# A nanobody paratope on the helical face of a carrier domain

## The covered surface

The surface covered by the binder is mostly helical: a greasy strip rich in methionine, valine and isoleucine, bordered on one side by charged and polar side chains and on another by a short loop. It belongs to a carrier domain-containing protein from Streptomycetaceae. Carrier domains ferry intermediates on a flexible arm attached to a conserved serine. The binder is a nanobody, a single antibody domain that makes contact chiefly through three loops, CDR1 to CDR3.

Target sequence: MDELTATVDRMVTDLVGTPGVSGADAMDLPLADRGVDSMGVVMLIARLEQELGVRFPAGTMNRQTFATVRTVVEALRGLLDPAAGA

Starting nanobody: EVQLVESGGGLVQPGGSLRLSCAASGRILSILAMGWYRQAPGKGRELVAGISSSGSYTGYADSVKGRFTISRDNAKNTLYLQMNSLRPEDTAVYYCAFYVRVRRGGRPEYTLYWGQGTLVTVSS

The predicted pose of the binder on its target:
Amino acid sequence: MDELTATVDRMVTDLVGTPGVSGADAMDLPLADRGVDSMGVVMLIARLEQELGVRFPAGTMNRQTFATVRTVVEALRGLLDPAAGA
Amino acid sequence: EVQLVESGGGLVQPGGSLRLSCAASGRILSILAMGWYRQAPGKGRELVAGISSSGSYTGYADSVKGRFTISRDNAKNTLYLQMNSLRPEDTAVYYCAFYVRVRRGGRPEYTLYWGQGTLVTVSS
Repeated sequence: MDELTATVDRMVTDLVGTPGVSGADAMDLPLADRGVDSMGVVMLIARLEQELGVRFPAGTMNRQTFATVRTVVEALRGLLDPAAGA
Repeated sequence: EVQLVESGGGLVQPGGSLRLSCAASGRILSILAMGWYRQAPGKGRELVAGISSSGSYTGYADSVKGRFTISRDNAKNTLYLQMNSLRPEDTAVYYCAFYVRVRRGGRPEYTLYWGQGTLVTVSS
């Protein structure tokens, strides 16, 4: 598990307050099923922006981007390495 | 410790308006996000509206879109909910929640704090 993925997974776990879900299977589990509601998504965005120094564009604020840990990580890689995905 | 105090609840007729306020106090490094939830008798707590610290991200439950407006005053660490065109189904205890960064043991910690709630009753 890479460092970015571990960071996102830890933030989700902290937000919902339950450890619940193990390892690689957690990457593709819908965030709603982990207990993340729409406010939880807002909180996750704010924490990611604060911790990683990024800004999510308004167009990325949709259920596809914040569906799973995996989709959040893919969006973050585009923001952190604009040459790769810009 | 961070404390949240809601105010502005009360009894109002259908079609009326109320404005809820929620003031945060205590040792806060930064406020990241805030929101309003509500809980009707015998039901689960549901999100009403959320807002990011910058104000650039807002979200509303479908049932309140166009009737409720979330806003904040950064200078006062205060969250607001303007509720218009109120309906009997809006009757609930309303809770504010603040997602904040606080300092514990020399490192930042992120914590969600909840208010104690304010009752809104919409009835003839």

Residues are numbered sequentially along each chain. Structures and effects alike were computed, the effects from a structure prediction model's scoring of the interface, and nothing was measured.

In the starting model, binder residues A33, Y99 and L112 met target M43, while Y37 and L47 lay against target M39. Binder L32 covered target A46 and R47. Binder Y57 reached target I45, E49 and M61, with a hydrogen bond to E49. In CDR3, Y99 and Y110 were hydrogen-bonded to target R47 and E51 respectively.

Each candidate below was built on the reference, the highest-ranked design up to that point, and took its place only by ranking higher.

## The helical strip under CDR1 and CDR2

The first candidate carried S30K in CDR1. S30 had no steady contact with the target, so the replacement put a long, positively charged side chain at the edge of the interface. The candidate ranked level with the reference, which was kept. K30 only grazed target Q50, a neutral residue that offers lysine no opposite charge, which may be why nothing was gained.

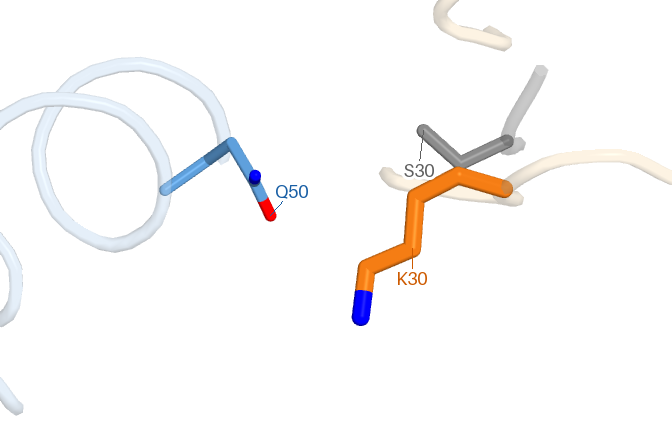
Close-up of S30K, with the old side chain in gray, the new one in orange and target residue Q50 in blue. Throughout, dashed lines are the polar contacts of just the one model drawn; the description keeps to bonds found in a majority of the models.

S52V replaced a small polar residue in CDR2 with a branched, greasy one. S52 had made only slight contact with target V42. The modelled interaction became stronger, and S52V passed into the reference. V52 lay against target I45 and A46, and neighbouring S56 now touched target R55. A likely reason is that valine buries more greasy surface here than serine can.

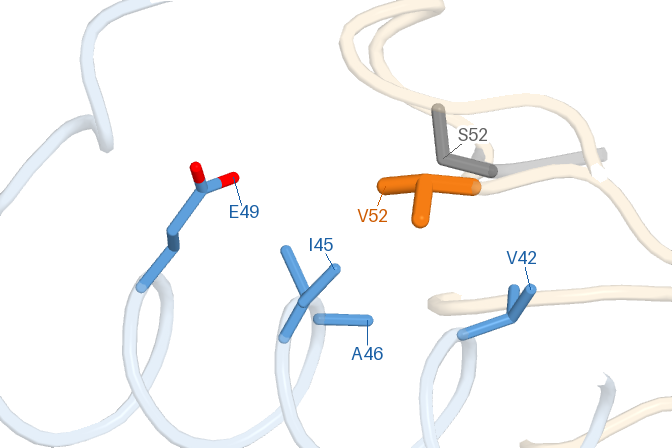
Close-up of S52V, with target residues V42, I45, A46 and E49.

In CDR3, L112 rested on target M43. The next candidate, L112Y, exchanged it for a larger aromatic residue with a polar hydroxyl. It ranked lower than the reference, and leucine stayed. The model did not place Y112 with confidence, so no new contacts can be read; tyrosine's extra bulk may not fit where leucine did.

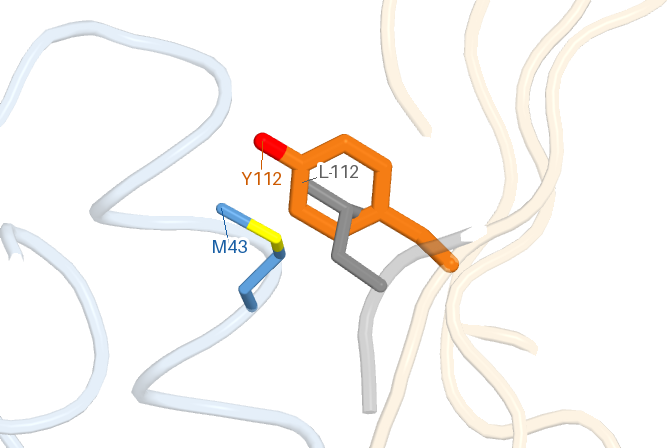
Close-up of L112Y, with target residue M43.

V52G + R101N changed two loops together. V52 was the valine now covering target I45 and A46, while R101 in CDR3 only brushed target Q50. This candidate ranked far lower, and the reference stood. Neither new residue had a dependable position in the model. Glycine has no side chain to cover the greasy strip, which probably hurt, but the pair was not separated and N101 may have contributed.

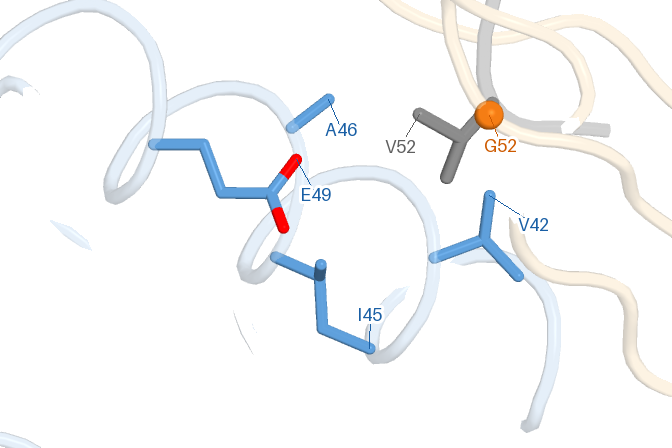
Close-up of V52G, with target residues V42, I45, A46 and E49.

G35A added a single methyl group in CDR1, at a position where glycine lightly touched target M39. The ranking did not move, and the reference was unchanged. A35 did make fuller contact with M39, but a methyl group adds little surface, which may explain why the gain in contact did not show in the ranking.

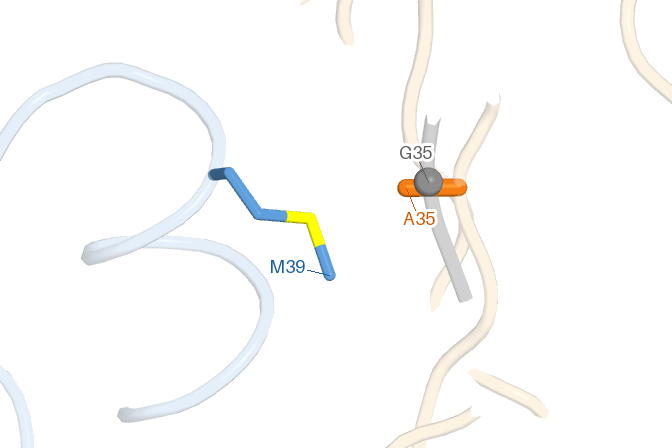
Close-up of G35A, with target residue M39.

## The loop corner and the acidic edge

S54T + S56H altered two neighbouring serines in CDR2. S54 made slight contact with target E49 and R55, and S56 lay against R55. Together the replacements gave a stronger modelled interaction, and both were carried forward. H56 formed a hydrogen bond to E49 and covered R55 and M61, whereas T54 merely skimmed R55. The new contacts point to histidine, which is larger than serine and still polar, as the likelier source, though the two were never tested apart.

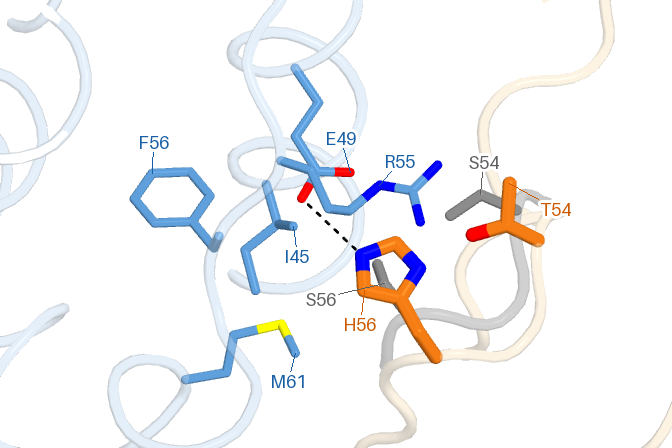
Close-up of S56H and S54T, with target residues I45, E49, R55, F56 and M61.

Y110F removed one hydroxyl group from CDR3. Y110 had been hydrogen-bonded to target E51 while also touching R47 and Q50. Without the hydroxyl, the candidate ranked lower, and tyrosine was retained. F110 still lay against Q50 and E51, but the hydrogen bond was gone, as was the contact with R47. Phenylalanine cannot replace that polar link to an acidic residue, a plausible cause of the loss.

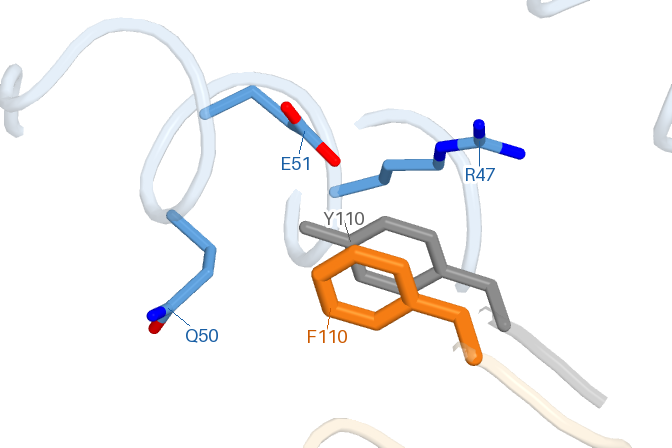
Close-up of Y110F, with target residues R47, Q50 and E51.

The following candidate, H56R, placed a longer, fully charged side chain where H56 bonded to target E49 and covered R55 and M61. No change in rank resulted, so histidine remained. R56 formed a salt bridge with E49 and a hydrogen bond to the backbone of target F56, while keeping its contacts with R55 and M61. It also brought its positive charge close to that of R55, and this repulsion may have offset the added attraction.

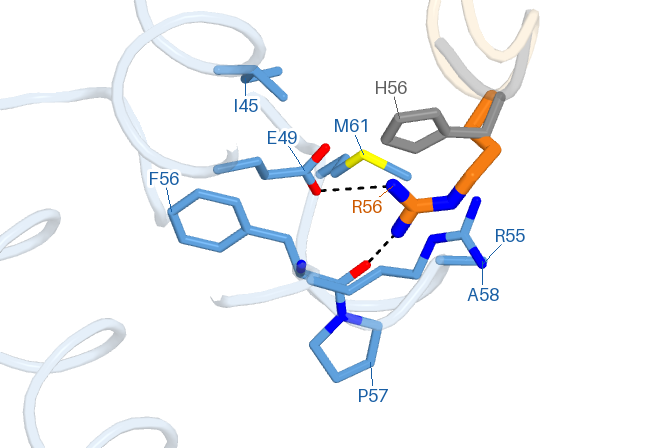
Close-up of H56R, with target residues I45, E49, R55, F56, P57, A58 and M61.

## The core between CDR2 and CDR3

G50V + Y99R worked at two points of the core. G50, in CDR2, lightly touched target M39 and V42. Y99, in CDR3, covered target L15, M43 and R47 and was hydrogen-bonded to R47. The modelled interaction weakened greatly, and the reference was kept. Neither new side chain was confidently placed. Arginine would bring like charge towards R47, and valine would add bulk at a close contact; either could be responsible, and this candidate cannot say which.

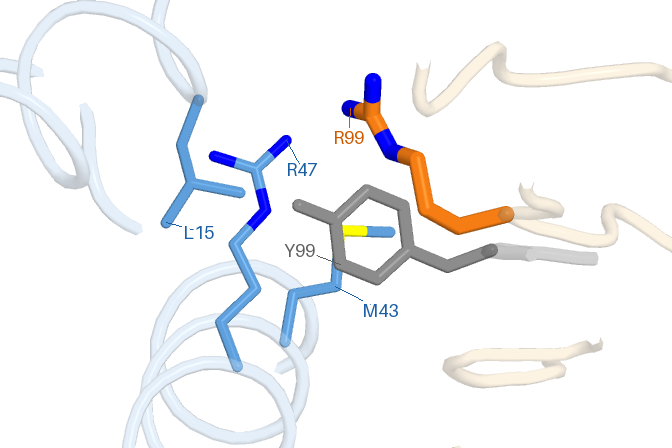
Close-up of Y99R, with target residues L15, M43 and R47.

At the end of CDR2, G59 barely met target V42. G59T gave this position a small branched side chain with both a methyl and a hydroxyl group. The candidate ranked far higher, and T59 joined the reference. It now lay against target S38 and V42, even as Y57 lost a contact with V41 and Y110 one with Q50. The likely benefit is that threonine covers surface that glycine left open, with a character suited to both a polar and a greasy neighbour.

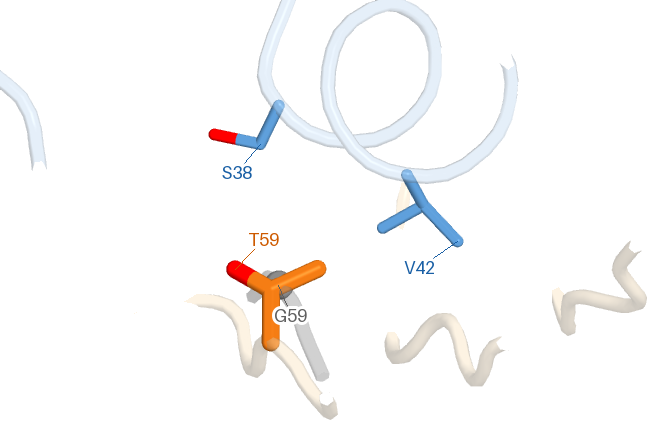
Close-up of G59T, with target residues S38 and V42.

Y57R exchanged an aromatic ring for a flexible, charged chain. In the reference, Y57 covered target V42, I45 and M61, all of them greasy. The replacement ranked far below the reference, and tyrosine stayed. R57 kept its contact with M61 and made a hydrogen bond to the backbone of target A58, but no longer covered V42 or I45. A positive charge is poorly suited to such surroundings, and one new hydrogen bond apparently did not make up for the lost cover.

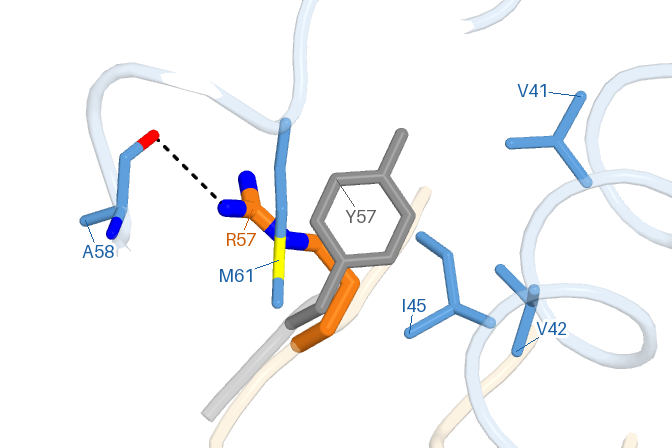
Close-up of Y57R, with target residues V41, V42, I45, A58 and M61.

## CDR3 around target R47

E109K reversed a charge in CDR3 at a position with no steady contact with the target. The candidate held the same rank as the reference, which was therefore retained. K109 found no steady partner either. Elsewhere, T59 lost its contact with S38 in this model, without a visible effect on rank. Position 109 seems simply too far from the target for its charge to matter much.

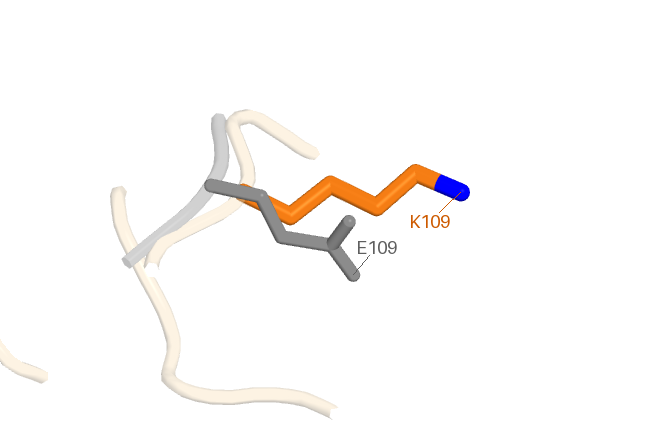
Close-up of E109K, where no target residue is close enough to be drawn.

G35E + Y99F put an acidic side chain beside target M39 and took the hydroxyl from Y99, the residue hydrogen-bonded to target R47. This pair ranked far lower, leaving the reference in place. E35 did lie against M39, but F99 lost both the hydrogen bond and the contact with L15, and A33 no longer touched M43. A charged group against greasy methionine and a missing polar link are both plausible causes, and they cannot be separated here.

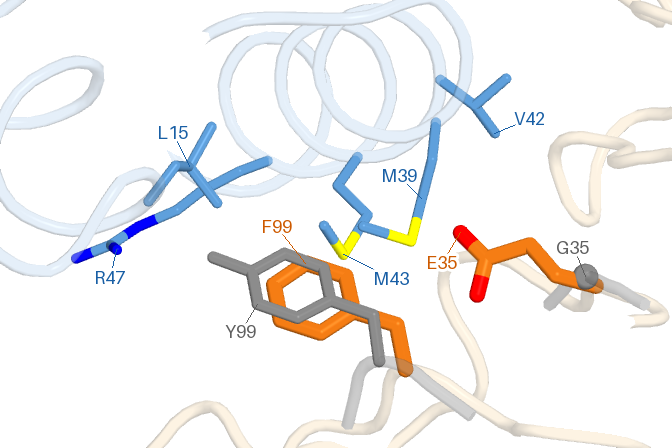
Close-up of Y99F and G35E, with target residues L15, M39, V42, M43 and R47.

Y99D + R101L also altered Y99, this time to a short acidic residue, and replaced the nearby arginine that skimmed target Q50 with a greasy leucine. The outcome was level with the reference, which did not change. D99 formed a salt bridge with target R47 and still touched M43, though contact with L15 was lost. L101 made the same slight contact with Q50 as before. The opposite charges at D99 and R47 may have compensated for the missing ring.

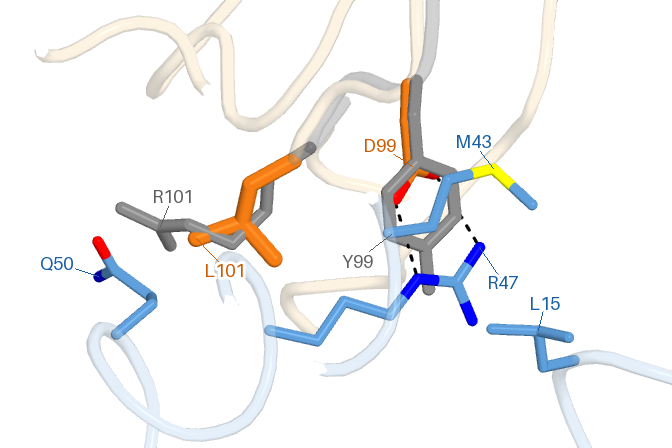
Close-up of Y99D and R101L, with target residues L15, M43, R47 and Q50.

## The close contact at G50 and the outer rim

G50R returned to the glycine lying close to target M39 and V42, now as a single replacement with a long, charged side chain. The modelled interaction was far weaker, and glycine was kept. R50 had no reliable position in the model. Its size and charge both seem ill suited to a tight spot facing greasy residues.

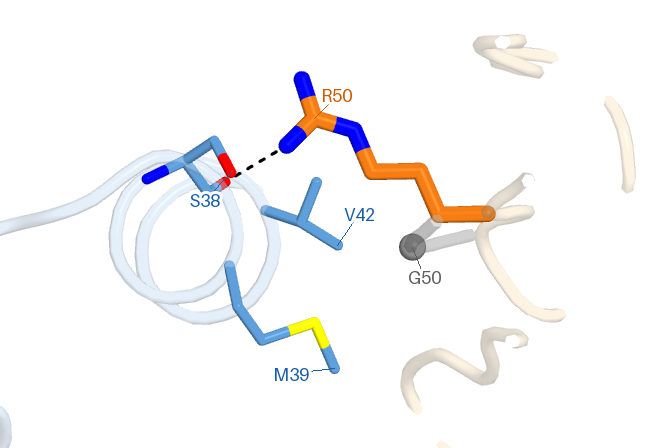
Close-up of G50R, with target residues S38, M39 and V42.

S30K appeared again, now on a reference carrying V52, T54, H56 and T59, in which S30 lightly touched target Q50. Once more the rank was essentially unaltered, and serine remained. K30 made fuller contact with Q50 than serine had, but a neutral partner at the rim may offer its charge little reward.

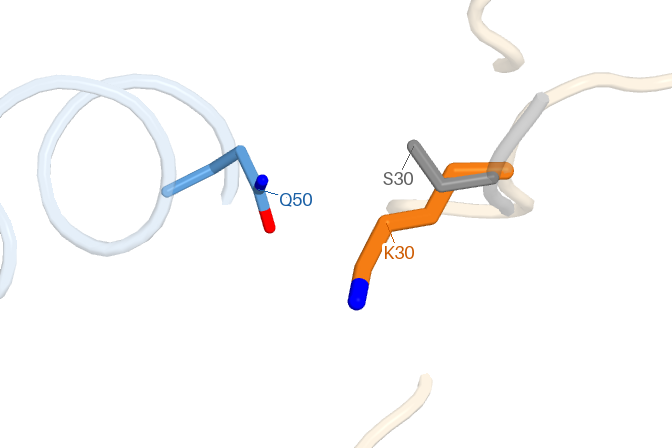
Close-up of S30K, with target residue Q50.

T58V exchanged a polar residue for a greasy one of similar size in CDR2. T58 had no steady contact with the target, despite sitting between Y57 and T59. The candidate tied with the reference, so threonine stayed. V58 made no steady contact either, consistent with a side chain that does not face the target.

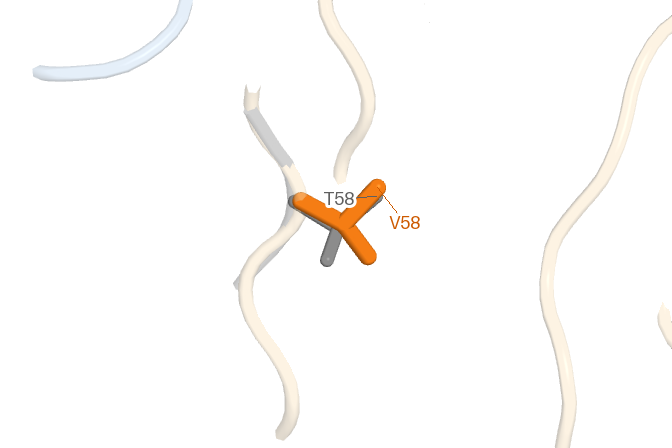
Close-up of T58V, where no target residue is close enough to be drawn.

T58V + P108L combined that replacement with another in CDR3, where P108 likewise lacked a steady contact. Again the ranking was the same, and the reference stood. Neither V58 nor L108 gained a steady contact, so the model shows no direct way for either to strengthen the interface.

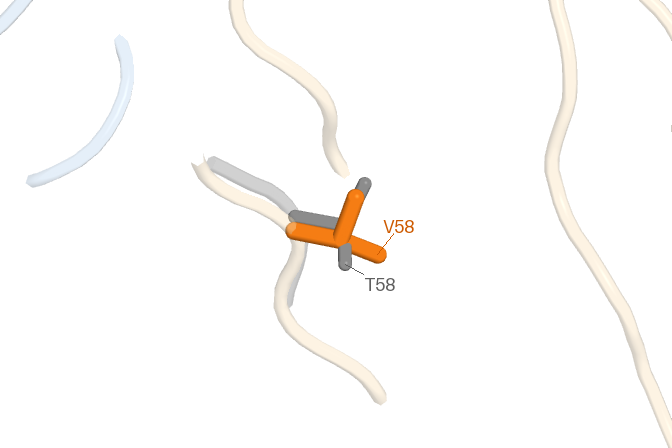
Close-up of T58V, where no target residue is close enough to be drawn.

The highest-ranked design overall was thus the one carrying S52V, S54T, S56H and G59T. It ranked far above the starting nanobody, and its interface was predicted with confidence.

Final nanobody: EVQLVESGGGLVQPGGSLRLSCAASGRILSILAMGWYRQAPGKGRELVAGIVSTGHYTTYADSVKGRFTISRDNAKNTLYLQMNSLRPEDTAVYYCAFYVRVRRGGRPEYTLYWGQGTLVTVSS

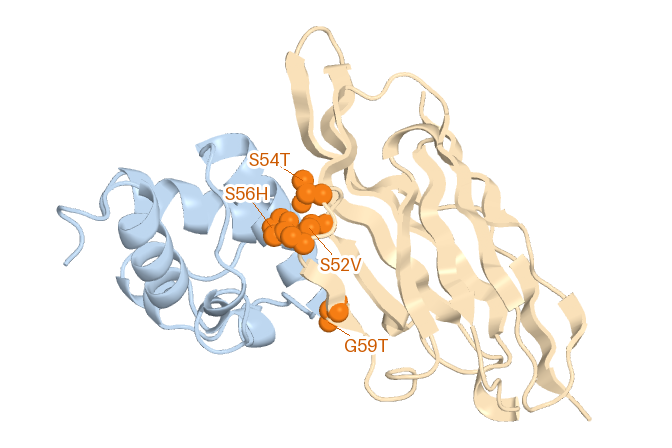
The whole final complex, with the target in pale blue, the binder in pale orange and the side chains that differ from the start as orange spheres.

## What this surface asks of a binder

The predictions favor a greasy centre that fits closely. Over target V42, I45 and M61, they favor an aromatic residue at binder position 57 and a valine at 52; arginine at 57 was strongly disfavored. Threonine at 59, against S38 and V42, brought the largest predicted gain of any replacement. Leucine at 112 suits M43 better than tyrosine does. L32, A33, Y37 and L47 complete the modelled contact, but were never varied.

Around this centre, the predictions favor polar groups matched to the target's charges. Tyrosine at 110 is preferred over phenylalanine, probably for its hydrogen bond to E51. At 56, histidine and arginine ranked alike, both reaching E49; histidine's advantage over serine was seen only alongside S54T. At 99, a partner for R47 appears useful: tyrosine served, and aspartate held level when paired with R101L. Arginine and phenylalanine there appeared only in pairs that ranked far lower, so their own share is uncertain.

What to avoid, on these predictions, is bulk or charge at position 50, where arginine alone was enough to weaken the modelled interaction greatly. Position 35 tolerated alanine, while glutamate is suspect but was tested only together with Y99F. Changes at 30, 58 and 109 made no difference, nor did P108L when added to T58V. For this target, the predicted gains came from filling thinly covered spots in CDR2, not from adding charge at the rim.